Shaping a minibinder against the autoproteolytic subunit of DNA polymerase V

A tryptophan on a beta strand was the most distinctive residue of this site, which lay on the autoproteolytic subunit of translesion error-prone DNA polymerase V from Bacteroidota.

Target sequence: MEEALKRRVLDIALPFVNTSIPAGFPTPALDYQEEEIDLSRILQPNPNSSFIIKVKGDSMTDANIPDGCMAVVDRSIRPGTGDIIVAALNGEYTVKRLVKAGRSWVLHPENAFYKPIVITEDCDFQVWGVVTAVIVDMRK

Starting binder, 77 residues: MEEVLREFREALEELRRLDVQVTDLDGREITAEDLEEGGLRPPIIDNIEEGTSARAFRLLFRLFELSDRYREERRRQ

Here is the predicted structure of the unmutated complex.
């Protein structure tokens, strides 16, 4: 009964080659593992607390989070220093690295064109979740 | 449970009025019926515009809270 009430997750079963393959070297046709990999479990280990947001802007490109990508966000993770977070700051959505600098928290962009933002008590700041994975569509 | 579903539908409609897209991985719009069928699959959130971000995030937060409440209430029944 309780197993039937569990959240449905996207069940993507893909063939998985569990070995390293040297670049430019022909590999003999072996039966590598016929195991399947469930991408939804890898990308969203906590599906009940996760959501995906399309990223707008280029402030995180040096962290391989480009404009237009999908970021997997987990609401259940308590954010800490070094985490990339999605947050509301003064009425605006932002994606930044959260960094502790001394006794202050700072939202650090991953693009030198942008300035860090020190979080003060007069900021309207709410963490939405921690980014746990990024998906980039290479064909767009 | 009916009240949670009603509030969930209302929040979705408000998000639609803000032109915020809330879909599943197949591109289908999320509905309250998705909660009934075993819980909310992780939604894809797109098209949050500057100037409405705070309202959009409050509505998204409410959707997730209602989903958690629905799951909790269903488990107790």
């Amino acid at each position: 009964m309780e197993e039937a009430l569990k959240r449905r997750v996207l069940d993507i079963a893909l063939p998985f080659v569990n070995t390293s393959i040297p670049a430019g070297f022909p590999t003999p046709a072996l039966d590598y593992q016929e195991e399947e990999i469930d991408l939804s479990r890898i990308l969203q280990p906590n599906p009940n607390s996760s959501f995906i947001i399309k990223v707008k802007g280029d402030s995180m490109t040096d962290a391989n989070i480009p404009d237009g990508c999908m970021a997997v966000v987990d609401r259940s993770i308590r954010p800490g220093t070094g985490d990339i977070i999605v947050a509301a700051l003064n009425g605006e959505y932002t994606v930044k690295r959260l960094v502790k600098a001394g006794r202050s928290w700072v939202l650090h962009p991953e693009n030198a064109f942008y300035k860090p933002i020190v979080i003060t008590e007069d900021c309207d700041f709410q963490v939405w979740g921690v980014v746990t994975a990024v998906i980039v569509d290479m064909r767009k | 449970m009916e009240e949670v579903l009603r509030e969930f539908r209302e929040a979705l409609e408000e998000l639609r009025r803000l032109d915020v897209q809330v879909t599943d991985l197949d591109g289908r719009e999320i509905t309250a019926e998705d909660l009934e069928e075993g819980g909310l699959r992780p939604p894809i959130i797109d098209n949050i515009e500057e100037g409405t971000s705070a309202r959009a995030f409050r509505l998204l937060f409410r959707l997730f809270e209602l989903s958690d409440r629905y799951r909790e209430e269903r488990r107790r029944q």

All structures and binding outcomes here came from computation, and none was measured. At the start, the binder's second strand paired with the target strand carrying Ile52, while its third helix lay across the target's Phe51, Tyr93 and Trp128. Each step mutated the working design, the best binder up to then, and was compared with it.

1. Proline 42 to tyrosine, glutamate 50 to proline and glutamate 65 to aspartate came together. Pro42 had packed on the target's Gln44, Glu50 had sat near its Glu92, and Glu65 had no steady contact. The variant outperformed the start in silico and became the working design. Tyr42 lay against the target's Leu10, Pro47, Ser50 and Ile52, Pro50 met Glu92, and Asp65 grazed Arg75. Broader packing and relief of charge repulsion may both have helped.

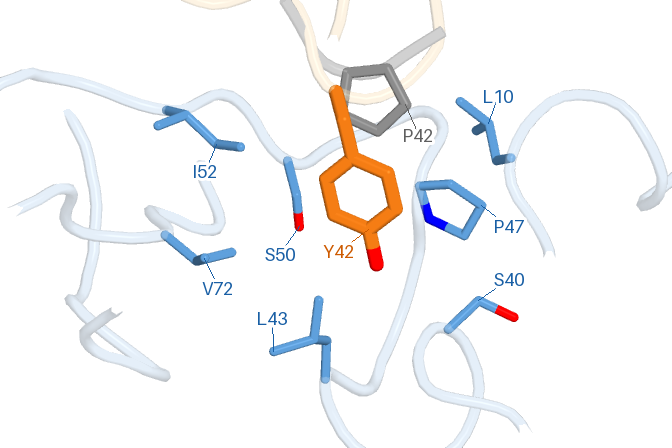
Proline 42 to tyrosine near the target's Leu10, Pro47 and Ile52, with the old side chain gray, the new one orange and target residues blue. The close-ups each come from a single predicted structure, whose polar contacts are dashed; the discussion ignores those that don't recur across predictions.

2. Phenylalanine 64 to glutamate replaced a third-helix ring that rested on the target's Asn48, Ser49, Phe51 and Arg75. Predicted affinity was far lower, and the mutation was dropped. Glu64 formed a salt bridge with Arg75, which apparently could not repay the lost packing.

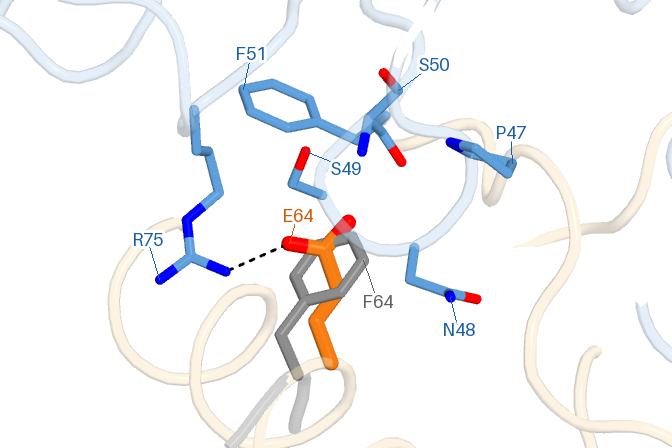
Phenylalanine 64 to glutamate beside the target's Asn48, Phe51 and Arg75.

3. Leucine 40 to arginine was paired with phenylalanine 61 to tyrosine. Leu40 had skimmed the target's Pro47 and Asn48, while Phe61 packed on its Phe51, Arg75 and Trp128. The pair was predicted to be severely damaging and was discarded. No reliable binding arrangement emerged. A hydroxyl may have suited that largely nonpolar patch poorly, but the arginine could also have been responsible.

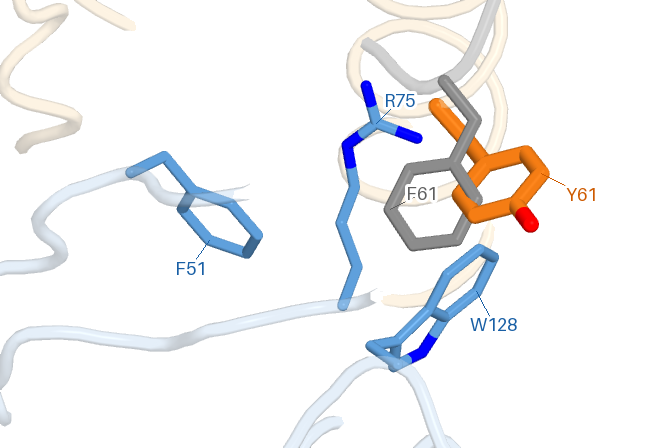
Phenylalanine 61 to tyrosine among the target's Phe51, Arg75 and Trp128.

4. Arginine 58 to lysine altered a helix residue lying on the target's Trp128. It was predicted to be tolerated, without gain, so arginine stayed. Lysine also packed on Trp128, suggesting that either long, positive side chain could cover the ring.

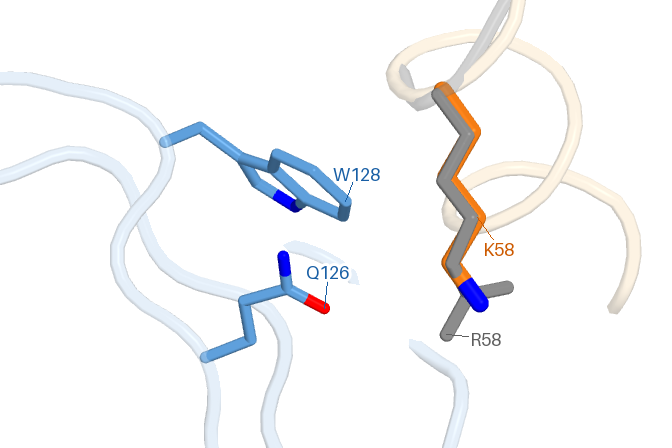
Arginine 58 to lysine near the target's Gln126 and Trp128.

5. This step combined leucine 40 to methionine, proline 43 to aspartate and serine 53 to alanine. Leu40 had brushed the target's Pro47 and Asn48, Pro43 had packed on its Phe51, and Ser53 had touched its Tyr93 and hydrogen-bonded to its Gly91 backbone. The variant underperformed badly in silico and was set aside. Met40 remained peripheral, and Ala53 packed on the target's Glu92 and Tyr93. Asp43 kept the backbone bond to the target's Ile52 but traded Phe51 for a salt bridge with Arg8, a plausible but unisolated cause.

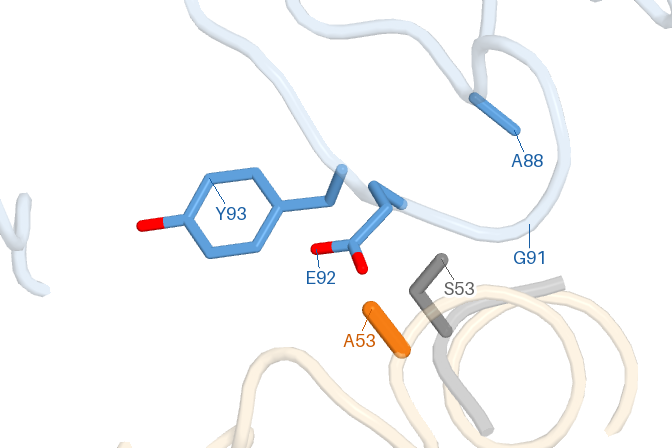
Serine 53 to alanine near the target's Gly91, Glu92 and Tyr93.

6. Isoleucine 48 to leucine, serine 53 to asparagine and aspartate 68 to glutamate followed. Ile48 had no steady partner, Ser53 engaged the target's Gly91 and Tyr93, and Asp68 grazed its Arg75. Predicted affinity was lower, and none was kept. Leu48 reached Tyr93 and Glu68 had no lasting contact. Asn53 lost the hydrogen bond and the binder's Phe57 left Tyr93, so asparagine may have fitted this turn poorly.

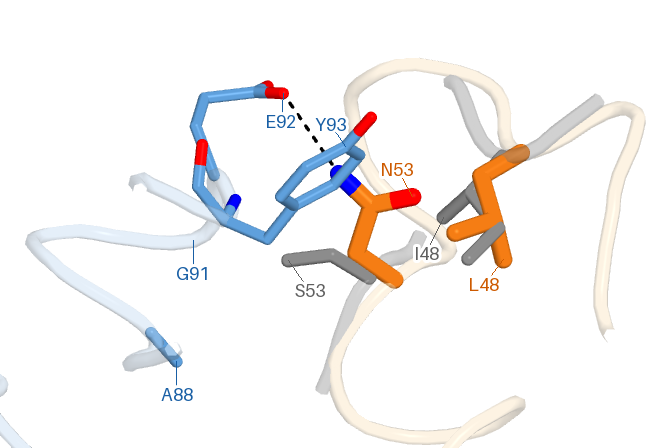
Serine 53 to asparagine and isoleucine 48 to leucine near the target's Gly91 and Tyr93.

7. Alanine 54 to asparagine enlarged a helix residue that scarcely reached the target's Trp128. The mutation was predicted to be advantageous and entered the working design. Asn54 packed on the tryptophan, probably closing a gap that a methyl group had left open.

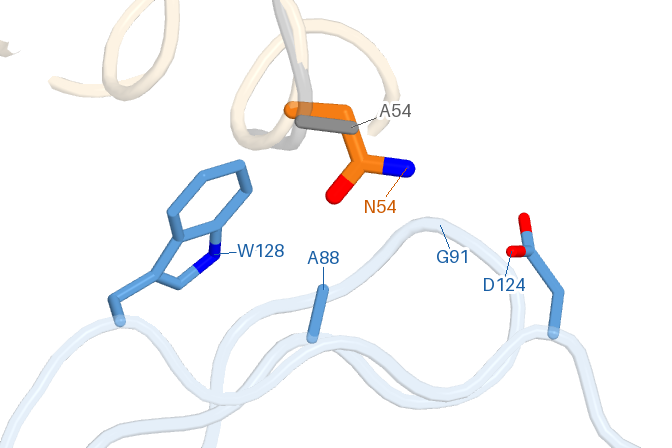
Alanine 54 to asparagine near the target's Gly91 and Trp128.

8. Glutamate 49 to lysine accompanied serine 53 to alanine. Glu49 had no steady contact, and Ser53 still met the target's Gly91 and Tyr93. Predicted affinity was higher, and both were carried forward. Ala53 packed on the target's Glu92 and Tyr93, while Lys49 remained free. The binder's Ile45 and Phe57 gained the target's Ile53 and Val86, respectively, and its Asn54 hydrogen-bonded to Trp128. The binder seemed to seat more closely, though neither mutation could be credited alone.

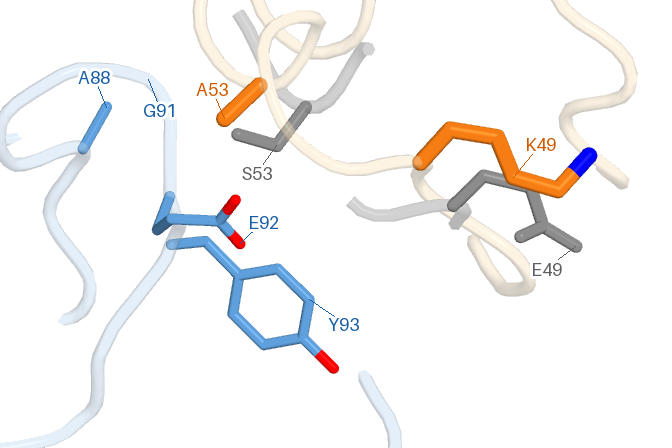
Serine 53 to alanine and glutamate 49 to lysine near the target's Glu92 and Tyr93.

9. Tyrosine 42 to glutamate removed a loop ring that by now touched the target's Ser40, Gln44, Pro47, Ser50, Ile52 and Val72. It underperformed in silico, and tyrosine stayed. Glu42 hydrogen-bonded to and packed on Gln44 alone, suggesting that broad coverage was worth more than that polar bond.

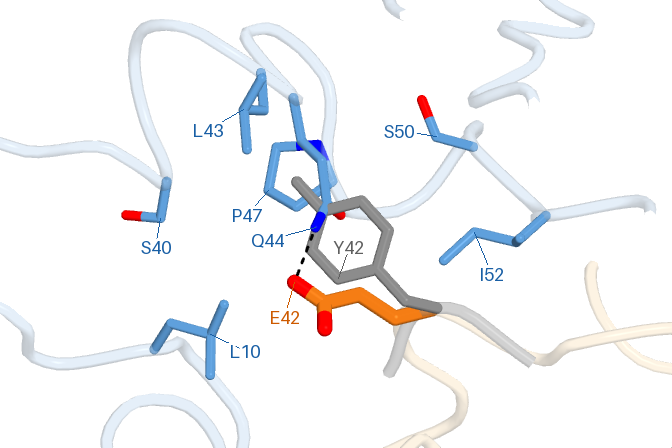
Tyrosine 42 to glutamate near the target's Gln44, Pro47 and Ile52.

10. Proline 50 to histidine, alanine 53 to histidine and arginine 71 to tyrosine were introduced together. Pro50 had grazed the target's Gly91 and Glu92, Ala53 had packed on its Glu92 and Tyr93, and Arg71 had brushed its Asn48. Predicted affinity was much lower, and all were dropped. His53 kept only Tyr93, while His50 and Tyr71 made glancing contacts. The binder's Gly51 and Asn54 lost their hydrogen bonds to the target, perhaps because histidine crowded the turn.

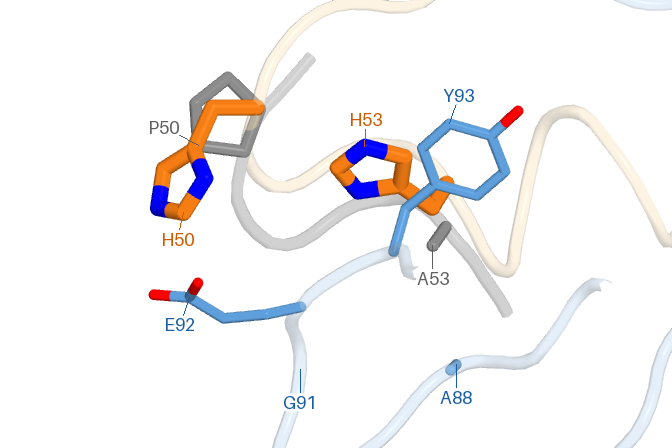
Alanine 53 to histidine and proline 50 to histidine near the target's Gly91, Glu92 and Tyr93.

11. Leucine 60 to lysine, phenylalanine 61 to valine and phenylalanine 64 to histidine changed helix residues that all packed on the target's Phe51, with both rings also on its Arg75. The variant underperformed heavily in silico and was abandoned. It had no dependable docked position, plausibly because so much hydrophobic surface vanished at once.

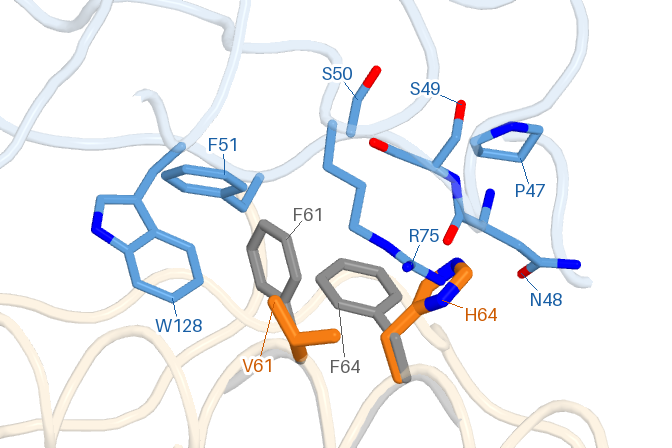
Phenylalanine 64 to histidine and phenylalanine 61 to valine, overlaid on the earlier pose near the target's Phe51, Arg75 and Trp128.

12. Leucine 25 to isoleucine was combined with leucine 60 to lysine. Leu25 had lightly touched the target's Ile52, and Leu60 had rested on its Phe51. These mutations were predicted to be highly damaging and were not retained. Again the binder's placement was uncertain. A charge against Phe51, shared with step 11, was the likelier cause, although it was never tested alone.

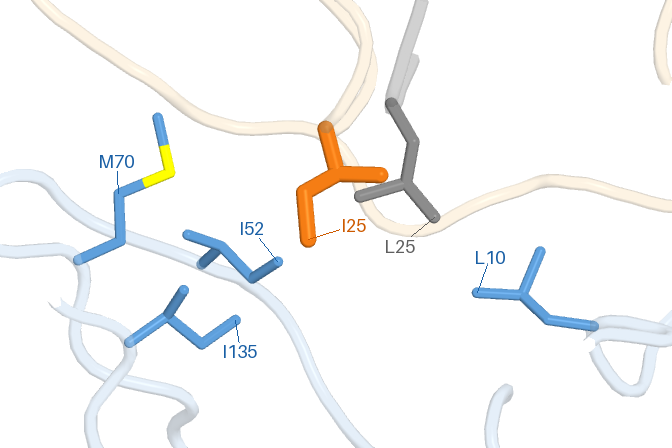
Leucine 25 to isoleucine, overlaid on the earlier pose near the target's Leu10 and Ile52.

13. Aspartate 46 to lysine reversed a strand charge at the fringe of the target's Lys54 and Lys56. Predicted affinity was lower, so aspartate remained. Lys46 made no steady contact, and mild attraction had probably given way to repulsion.

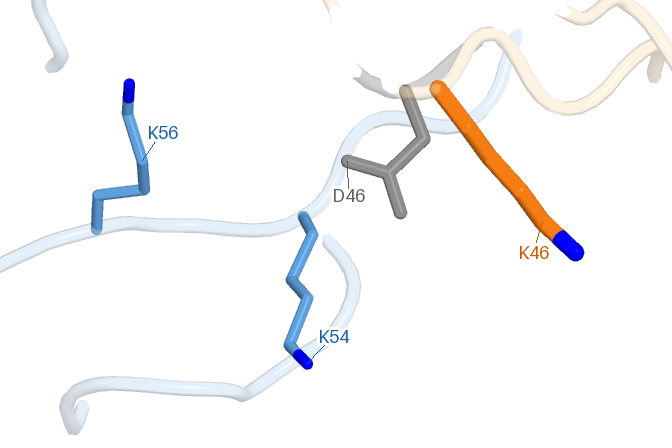
Aspartate 46 to lysine beside the target's Lys54 and Lys56.

14. Glutamate 36 to aspartate shortened a second-helix residue with no steady target contact. The mutation was predicted to be neutral and was not adopted. Asp36 likewise stayed clear of the target.

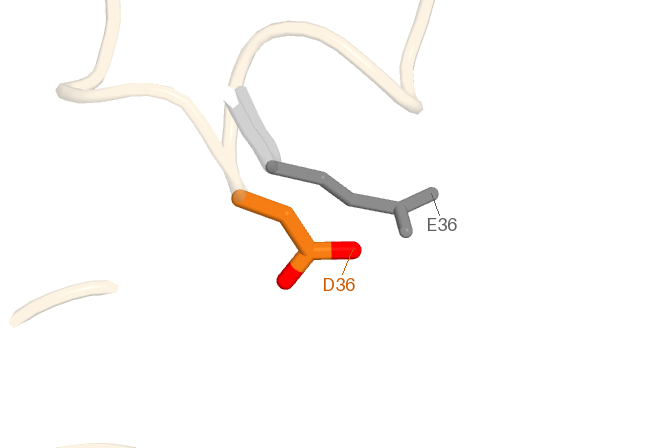
Glutamate 36 to aspartate, with no target residue close enough to draw.

15. Tyrosine 42 to arginine, alanine 53 to threonine and phenylalanine 64 to proline affected separate patches, around the target's Ile52, Tyr93 and Phe51, respectively. Predicted affinity was far lower, and the working design stood. No trustworthy complex emerged. Both rings were gone, and proline may also have disrupted the helix.

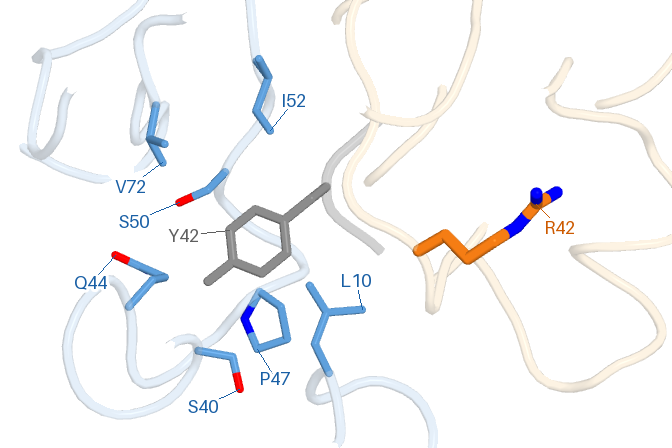
Tyrosine 42 to arginine, overlaid on the earlier pose near the target's Gln44, Pro47 and Ile52.

16. Glycine 51 to arginine, arginine 58 to lysine and phenylalanine 61 to isoleucine came next. Gly51 had made a backbone bond with the target's Gly91, Arg58 had lain on its Trp128, and Phe61 had spanned its Phe51, Arg75 and Trp128. The combination was predicted to be very damaging and was discarded. Arg51 lost the bond, while Lys58 and Ile61 touched only Trp128. Since Lys58 alone had been tolerated, the other mutations were the likelier causes.

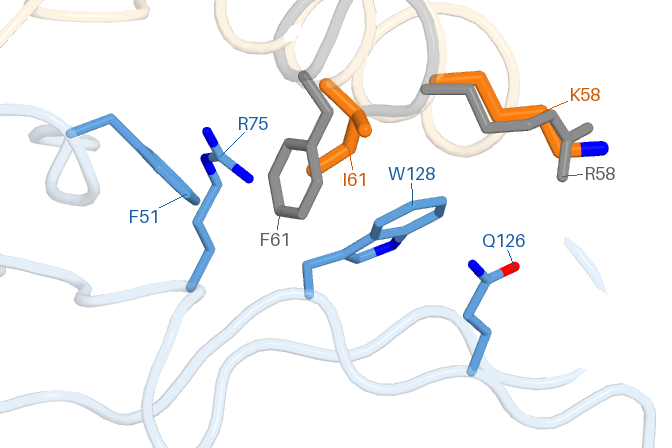
Phenylalanine 61 to isoleucine and arginine 58 to lysine near the target's Phe51, Arg75 and Trp128.

17. Threonine 23 to serine trimmed a first-strand residue lacking any steady target contact. Predicted affinity was essentially unchanged, and threonine stayed. Serine found no partner either.

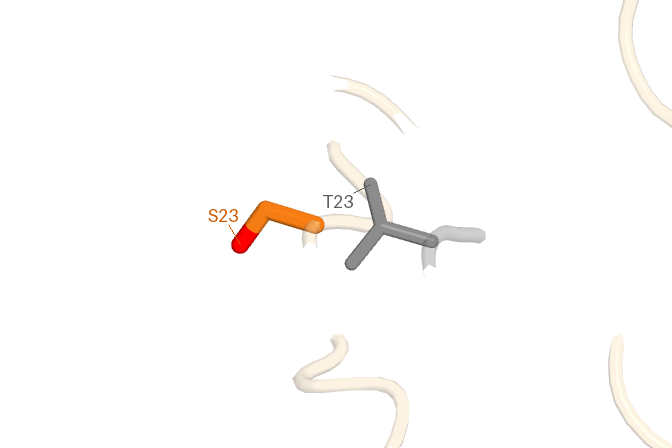
Threonine 23 to serine, with no target residue near enough to show.

The best design was the one from step 8, carrying Tyr42, Lys49, Pro50, Ala53, Asn54 and Asp65. It far outperformed the start in silico, with a confidently modelled interface.

Final sequence: MEEVLREFREALEELRRLDVQVTDLDGREITAEDLEEGGLRYPIIDNIKPGTANRAFRLLFRLFDLSDRYREERRRQ

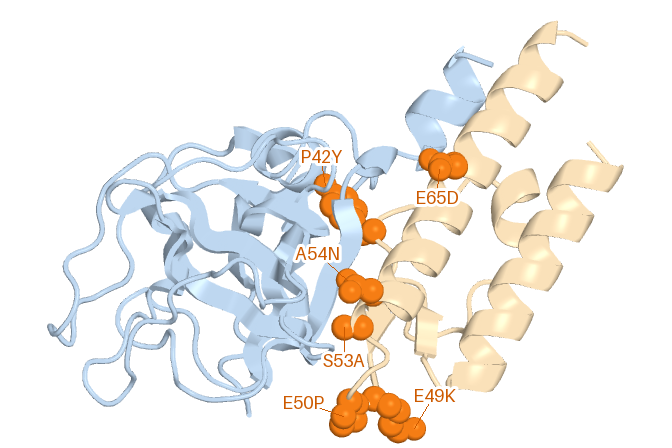
The final complex, with the target pale blue, the binder pale orange and side chains differing from the start as orange spheres.

The predictions favored a hydrophobic helix face, with the binder's Phe57, Leu60, Phe61 and Phe64 covering the target's Phe51 and neighbors such as Trp128 and Arg75. Phe57 was never varied. The binder's Pro43 and Ile45 paired with the target's Ile52 backbone, and a broad ring at binder position 42 suited the patch around Pro47 and Ile52.

Around that core, the models preferred asparagine at binder position 54 and accepted arginine or lysine at 58, all against the target's Trp128. The best design kept small residues at 51 and 53 beside the target's Gly91 to Tyr93 stretch, and an acid at 46 near its lysines. The predictions argued against bulk at that turn, a positive charge at 46, and trading nonpolar packing for charged side chains, even when a salt bridge formed.